Successive mutations of a minibinder against a Streptomyces RICIN domain-containing protein

The target is a RICIN domain-containing protein, or possibly one domain of it, from an unclassified Streptomyces.

Target sequence: MRCPGTYRWLPEHFSGPCITAHGGVRKGAKIDQYRCVGQSNQKWYVEVVDLLEYQIHPAGDTHLCVDLPNYRKGTQPILWNCNGRRNQEFLIGCGGSMRHCQIKPQAGGQHEKCLSVKGGKTADNTPLILWRCNGARDKKFTFR

Starting minibinder: DEDEYWDITEQLQAVFRALRADGDDAFEEFKDLFRSLGDLDFDEFKRVARELRRRFLRRLRRRR

Structure prediction before any mutation:
Amino acid sequence: MRCPGTYRWLPEHFSGPCITAHGGVRKGAKIDQYRCVGQSNQKWYVEVVDLLEYQIHPAGDTHLCVDLPNYRKGTQPILWNCNGRRNQEFLIGCGGSMRHCQIKPQAGGQHEKCLSVKGGKTADNTPLILWRCNGARDKKFTFR
Amino acid sequence: DEDEYWDITEQLQAVFRALRADGDDAFEEFKDLFRSLGDLDFDEFKRVARELRRRFLRRLRRRR
């Protein structure tokens, strides 16, 4: 089994939710947590673009990429047109079989930050944000 | 552990960036191998990453 592949993107801090393009697959859609409903805005194509560097695409439109508008803590990623820039590239490190994955910005100087479910919350519509990496389960994901 | 994984990743990427600085097609040559790395468990990842780093270093020395 190898990347690239189409996956659900599952936070590990509790069972049941999926990482979701809020409101559907379109430019500007914010990335958040929502209960899994089987829709295309909760399916993700993970593409290897360099050694251990990845782009993450919604499966419904692979010309869009997960995009960090800036690198400040608290920033929520969005969907945007893939443009090959570093703010659309991530380091993904997993504990095997695409489990326990930490996701970091690829850009130099930003590797102490991880994608995180804000506040470790379990509610629908909780944003995914950049925050400091600390090994907590709200910063760990499974792709399957 | 996670810190060891990231240390290995950073070391491997540094050598590969040095290799790529002289040739744009190095990713294309290794891309299928790179696509397989995410599936490895940590013990397999360590072994493969160390061998790949040695291979990149030998190639880099020959290009000089």
């Amino acid at each position: 089994m190898r990347c690239p592949g189409t996956y659900r993107w599952l936070p590990e801090h509790f069972s049941g939710p999926c990482i979701t393009a809020h409101g559907g697959v379109r430019k500007g859609a914010k990335i958040d947590q929502y209960r899994c409903v089987g829709q295309s805005n909760q399916k993700w194509y993970v593409e290897v673009v360099d050694l251990l560097e990845y782009q993450i695409h919604p499966a419904g439109d692979t010309h869009l990429c997960v995009d960090l508008p800036n690198y400040r803590k608290g920033t929520q990623p969005i969907l945007w047109n893939c443009n090959g820039r570093r703010n659309q590239e991530f380091l993904i490190g997993c504990g095997g079989s695409m489990r326990h994955c930490q996701i970091k910005p690829q850009a130099g100087g930003q590797h102490e930050k991880c994608l995180s479910v804000k506040g470790g919350k379990t509610a629908d519509n909780t944003p995914l944000i950049l925050w400091r990496c600390n090994g907590a389960r709200d910063k760990k994901f499974t792709f399957r | 552990d996670e810190d060891e994984y990231w240390d290995i990743t950073e070391q491997l990427q540094a050598v590969f960036r040095a290799l790529r600085a002289d040739g744009d097609d190095a990713f294309e040559e290794f891309k299928d191998l790179f696509r397989s790395l995410g599936d490895l468990d940590f013990d397999e990842f360590k072994r493969v990453a160390r061998e790949l780093r040695r291979r990149f270093l030998r190639r880099l020395r020959r290009r000089r």

All structures here are computed rather than measured, as is every judgement that a change strengthens, weakens or maintains binding.

The first step mutates the binder from F to Y at position 16, R to H at position 20 and L to A at position 40, and is predicted to be very harmful. In the starting design, F16 rests on target L51 and R20 forms a salt bridge with target D50, both from helix 1, while L40, in a loop, grazes target G96. The variant has no reliable placement. A shorter, mostly neutral histidine would struggle to keep the salt bridge, which may contribute. The starting design remains the incumbent, the best so far.

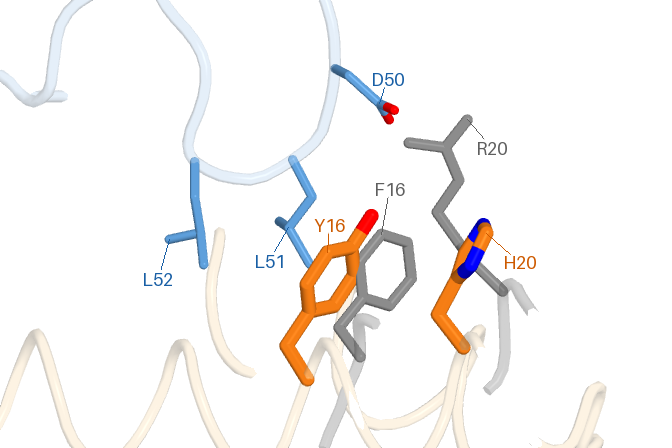
F to Y at position 16 and R to H at position 20 near target D50, L51 and L52, with old side chains gray, new ones orange and target residues blue. Throughout, dashed lines are the polar contacts of just the one model drawn; the discussion ignores those that don't recur across predictions.

The second step, F to N at position 16 with D to L at position 39, is predicted to be harmful. N16 still touches target L51 and adds a hydrogen bond to target D50, but offers less nonpolar surface. In helix 2, position 39 trades target M1 and R2 for target M98. Binder R17 also loses its salt bridge to target E53. The incumbent stays.

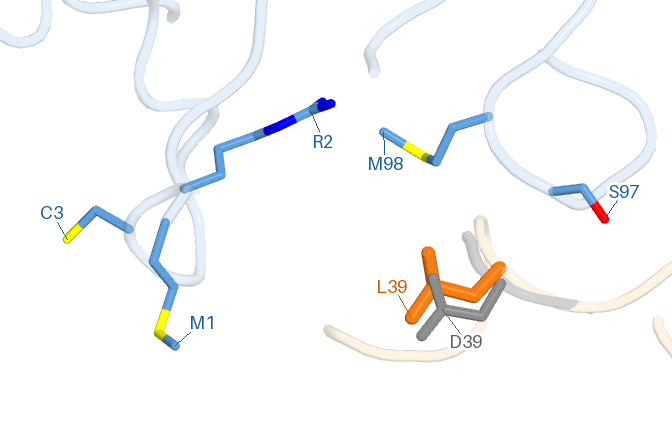
D to L at position 39, with target M1, R2, C3, S97 and M98.

Combining Q to W at position 13 with R to V at position 20 is predicted to be severely harmful, and both are discarded. Q13 lies against target L51 and hydrogen bonds to its backbone, and valine cannot reproduce the bridge from R20 to target D50. Either change could matter, but the variant cannot be docked with enough certainty to tell.

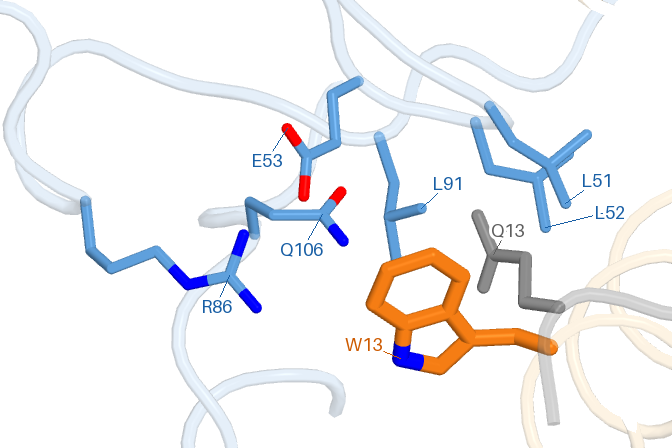
Q to W at position 13, with target L51, L52, E53 and L91.

The fourth step changes L to V at position 37 and G to L at position 38. It too is predicted to be very harmful, leaving no credible complex. In the incumbent, which stands, L37 packs against target L52 and G38 only brushes target M98. Valine may be too short for the first contact, or leucine may fit poorly in the space beside the glycine.

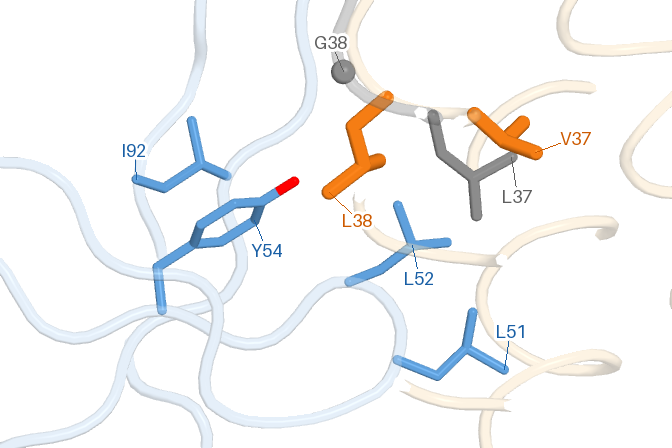
L to V at position 37 and G to L at position 38, overlaid on the earlier pose, with target L51, L52, Y54 and I92.

Next, E to Q at position 2 joins F to N at position 16, a pair predicted to be harmful and not retained. Neutral Q2 gives up the salt bridge to target K140, instead touching target Q102 and hydrogen bonding to the backbone of target H100. N16 behaves as before. Its presence in both this step and the second suggests that a hydrogen bond to target D50 does not repay the loss of the ring, though it is never tested alone.

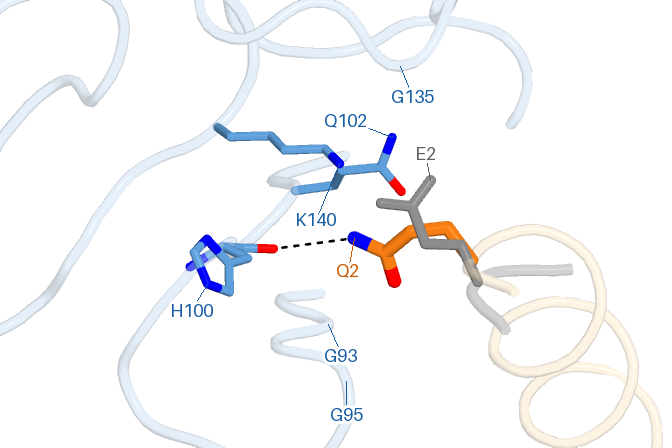
E to Q at position 2, with target H100, Q102 and K140.

The sixth step brings together E to Q at position 2, E to R at position 10 and F to I at position 34, and is predicted to be strongly harmful. It removes the charge facing target K140, reverses one that lies near target H111, and shrinks the helix 2 side chain resting on target L51. No dependable pose emerges to separate these effects, and the incumbent is unchanged.

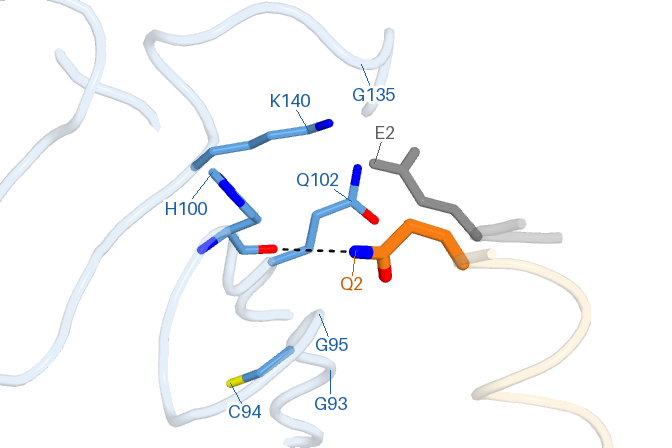
E to Q at position 2, with target G93, Q102, G135 and K140.

Mutating F to Y at position 34, L to W at position 40 and F to L at position 45 is predicted to be very harmful. F34 and F45, the latter in helix 3, cover target L51 and L52 respectively. An added hydroxyl, a bulkier loop or a lost ring could each disturb the fit, but the placement is too uncertain to show which. None is kept.

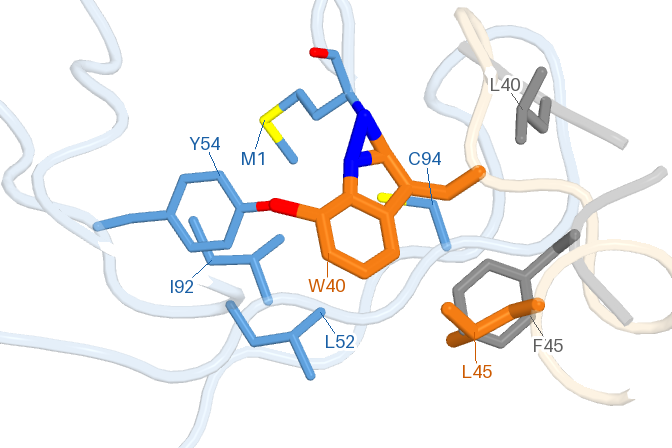
L to W at position 40 and F to L at position 45, with target L52, Y54, I92 and C94.

The eighth step, R to H at position 20 and R to L at position 35, is predicted to be highly harmful and is rejected. R35 lies along target C3, P4 and V48, with a main-chain hydrogen bond to C3. The variant finds no convincing pose. As in the first and third steps, the arginine paired with target D50 is gone, a possible common cause.

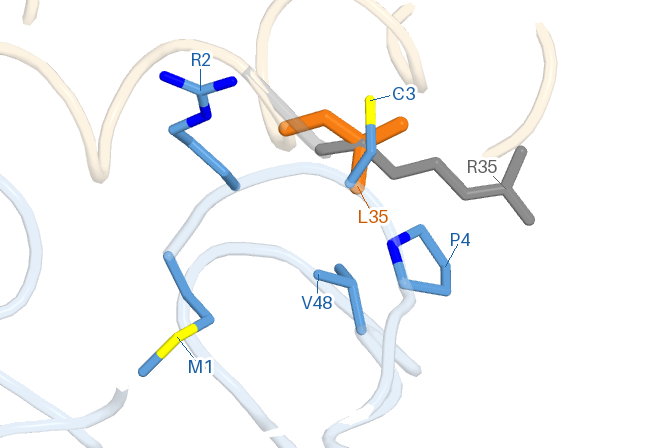
R to L at position 35, with target C3, P4 and V48.

The ninth step, F to W at position 16 and G to I at position 38, is predicted to be helpful. W16 keeps a ring on target L51 while touching and hydrogen bonding to target D50, combining what phenylalanine and asparagine offered separately. I38 reaches target Y54, I92, C94 and M98, a largely hydrophobic patch that glycine left almost unused. Both plausibly contribute, outweighing the loss of the bridge from binder R17 to target E53 and the hydrogen bonds from binder W6 and R35 to target Q102 and C3. This variant becomes the incumbent.

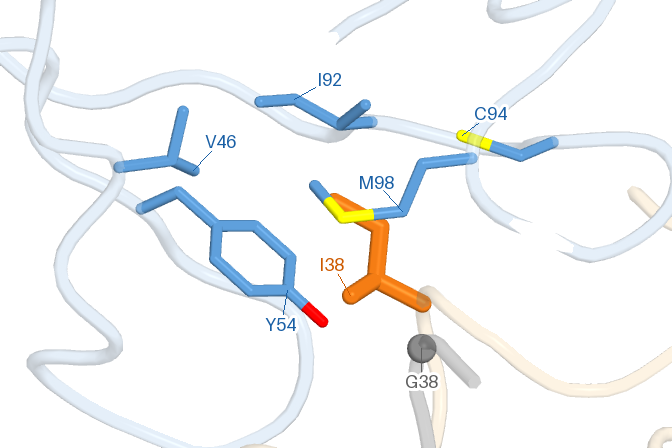
G to I at position 38, with target V46, Y54, I92, C94 and M98.

Changing Y to H at position 5, W to Q at position 6 and L to F at position 37 is predicted to be very harmful, and the incumbent holds. Y5 and W6 lie over target G93, with W6 also reaching target L91 and K104. A glycine leaves a strand exposed to flat rings, so smaller polar replacements may cover it poorly. The larger residue facing target L52 could also be responsible, and there is no trustworthy pose to consult.

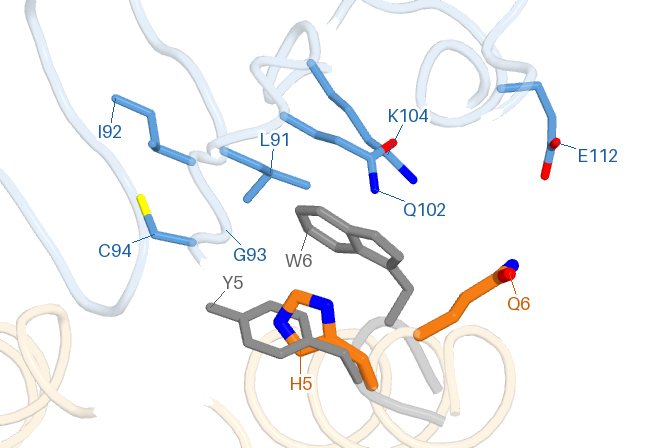
Y to H at position 5 and W to Q at position 6, overlaid on the earlier pose, with target L91, G93, Q102 and K104.

The eleventh step pairs R to P at position 20 with F to Q at position 34, and is predicted to be severely harmful. P20 makes no lasting target contact, and proline tends to disrupt helices. Q34 leaves target L51, touches target V48 and hydrogen bonds to target Y54 and the backbone of target L52. These new bonds apparently cannot offset the losses, and neither mutation is kept.

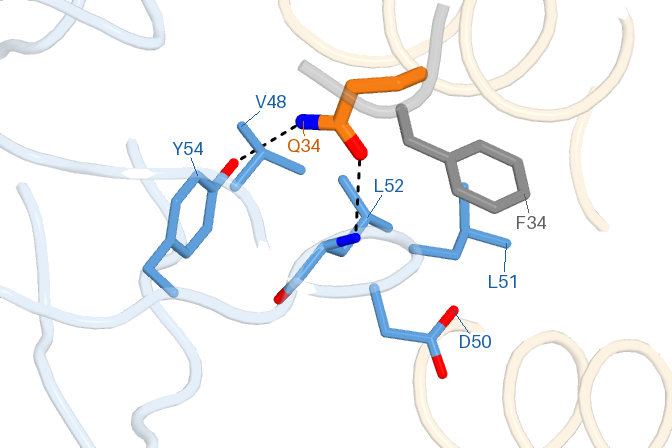
F to Q at position 34, with target V48, L51, L52 and Y54.

E to D at position 2 and Q to R at position 13 are together predicted to be helpful, and both enter the incumbent. D2 keeps the salt bridge to target K140, while the hydrogen bond to target Q102 passes from binder position 2 to W6. R13 gives up a hydrogen bond to the backbone of target L51, but lies along target L51, L52 and L91 and forms a salt bridge with target E53. Arginine's long stem and charged tip seem well suited to leucines bordered by an acid.

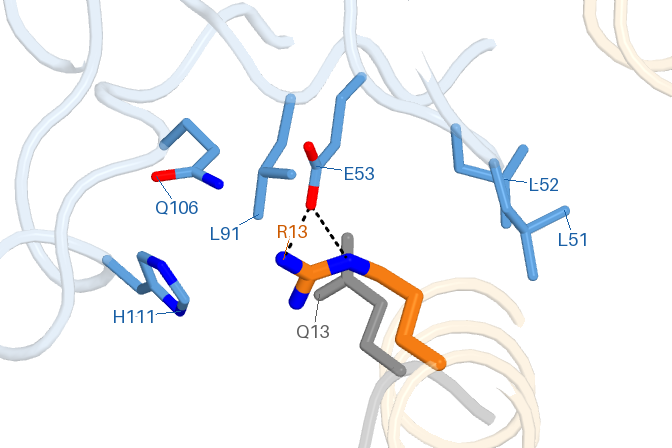
Q to R at position 13, with target L51, L52, E53 and L91.

The thirteenth step, R to E at position 13 and I to L at position 38, is predicted to be very harmful and is discarded, with no reliable complex obtained. Glutamate would put like charges together at target E53. Leucine branches differently from isoleucine and may fit less well beside target Y54 and I92, as the fourth step also allows, though neither step isolates it.

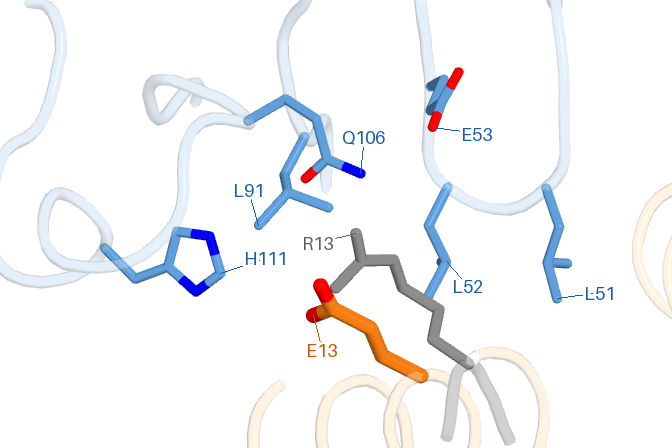
R to E at position 13, with target L51, L52, E53 and L91.

Substituting E to P at position 10 and F to M at position 34 is predicted to be strongly harmful, so the incumbent remains. E10 has no persistent target contact, but proline there could bend helix 1 between interface residues. Methionine removes the ring from target L51. Without a firm pose, both explanations remain conjecture.

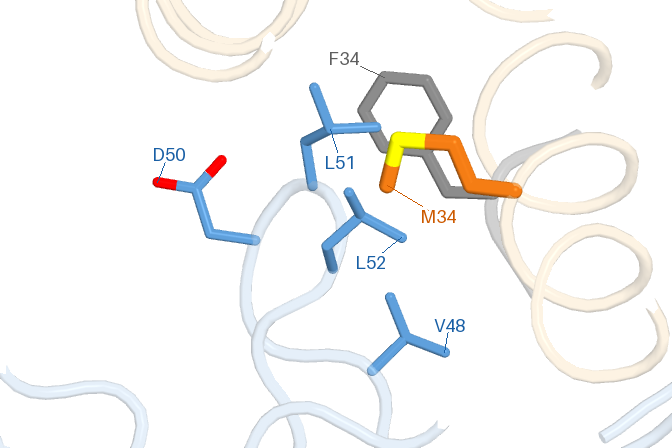
F to M at position 34, with target V48, D50, L51 and L52.

The fifteenth step introduces T to A at position 9, D to G at position 39 and R to E at position 55, and is predicted to be helpful. A9 retains only a faint contact with target L52, G39 gives up a salt bridge to target R2 and just skims target S97 and M98, and position 55 stays clear of the target. Binder Y5 gains a hydrogen bond to the backbone of target I92. Smaller side chains may let the binder settle better, but the contacts do not clearly explain the gain. All three are carried forward.

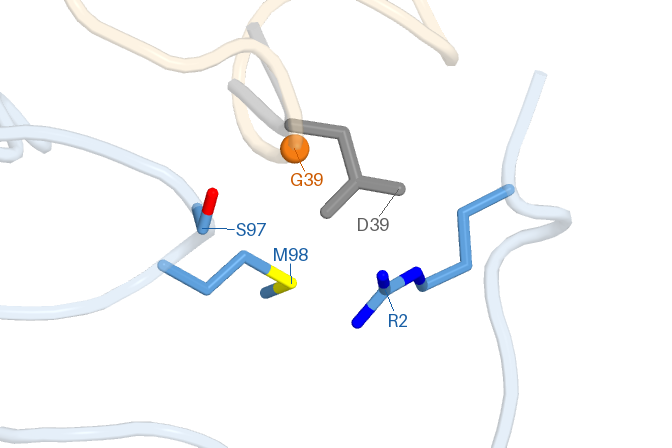
D to G at position 39, with target R2, S97 and M98.

The next step mutates S to L at position 36, I to Q at position 38 and L to S at binder position 52, and is predicted to be very harmful. Binder positions 36 and 52 have no steady target contact before or after, though serine at 52 might weaken the fold. Q38 abandons target I92, C94 and M98, hydrogen bonding instead to target Y54 and the backbone of target L52. The binder shifts, and D2 loses target K140. A polar side chain seems ill suited to this patch, and the incumbent is retained.

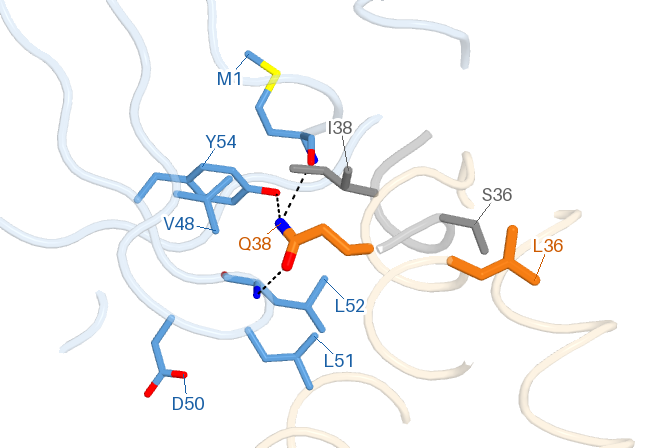
I to Q at position 38 and S to L at position 36, with the old binder overlaid on the new pose, near target V48, L51, L52 and Y54.

R to G at position 20, F to M at position 34 and L to H at position 40 are jointly predicted to be highly harmful, and none is adopted. They remove the bridge to target D50 and the ring on target L51, and alter a loop residue whose backbone now hydrogen bonds to target S97. Glycine may also loosen helix 1. The variant cannot be placed with confidence.

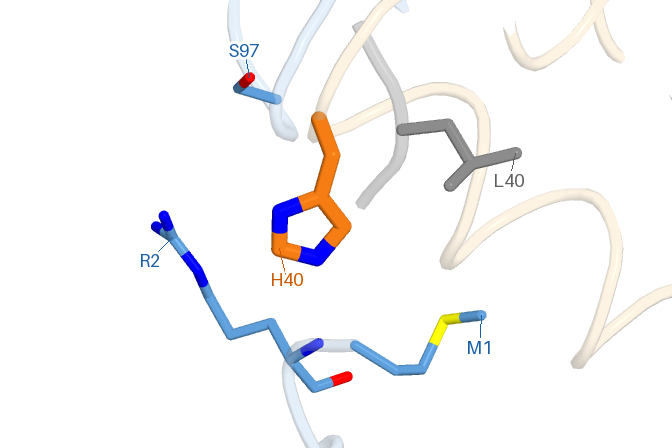
L to H at position 40, overlaid on the earlier pose, with target M1, R2 and S97.

The eighteenth step, F to M at position 34, L to M at position 37 and F to M at position 45, is predicted to be harmful. The methionines still cover target L51 and L52, but binder Y5 loses its hydrogen bond to target I92, and the backbone bond to target S97 moves from binder L40 to G39. Flexible chains may hold these leucines less firmly than the original side chains. The incumbent stays.

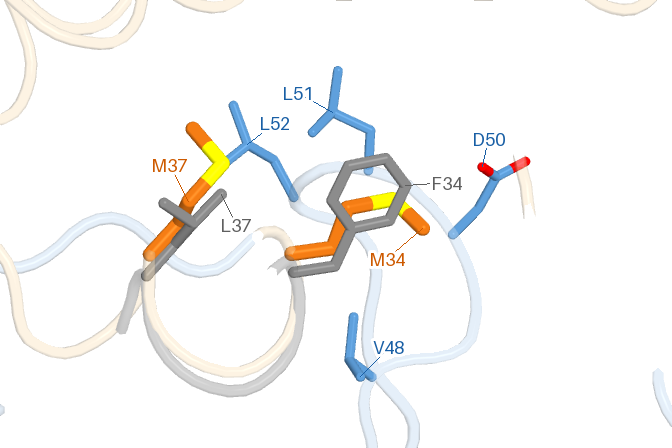
F to M at position 34 and L to M at position 37, with target V48, D50, L51 and L52.

The nineteenth step, W to K at position 16, F to Y at position 27 and G to L at position 39, is predicted to be harmless, though not enough to displace the incumbent. K16 still lies on target L51 and takes over the salt bridge to target D50 from binder R20, which may compensate for the lost ring. In helix 2, Y27 keeps target D50 but loses target V49, while L39 touches target M98.

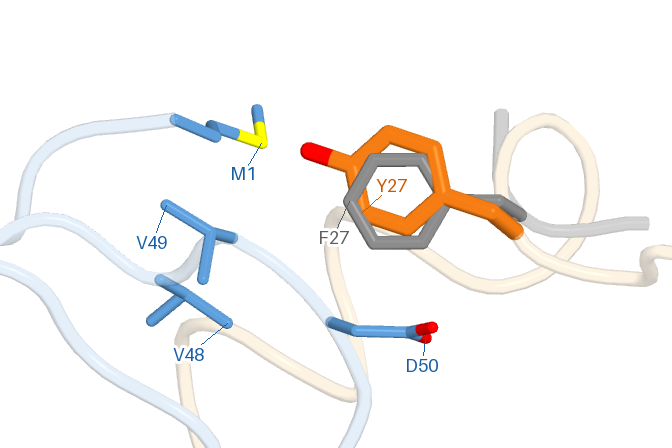
F to Y at position 27, with target V48, V49 and D50.

The best design is therefore that of the fifteenth step, carrying D2, A9, R13, W16, I38, G39 and E55. It is predicted to bind far better than the starting design, with a confidently modelled interface.

Final sequence: DDDEYWDIAEQLRAVWRALRADGDDAFEEFKDLFRSLIGLDFDEFKRVARELRREFLRRLRRRR

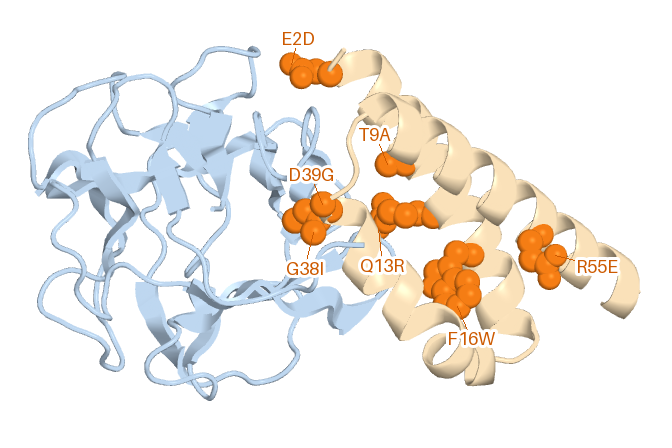
The final complex, with the target pale blue, the binder pale orange and side chains that differ from the start as orange spheres.

Since no mutation is tested alone, preferences at single positions are inferences. The predictions favor a hydrophobic cover for target L51 and L52, supplied by binder L12, W16, F34, L37 and F45, with phenylalanine kept at position 34. They favor isoleucine at binder position 38 against target Y54, I92, C94 and M98, and the rings of binder Y5 and W6 over target G93. Binder F27 and R35 extend the packing across target V48 to D50.

Around this core, the predictions favor complementary charges: an acid at binder position 2 for target K140, arginine at 13 for target E53, and a basic residue for target D50, supplied by R20 or possibly by lysine at 16. Small residues suffice at binder positions 9 and 39. The choices to avoid, on these predictions, are an acid facing target E53, proline within helix 1, leucine at 38, and small polar side chains at 16, 34 or 38, even when they add hydrogen bonds.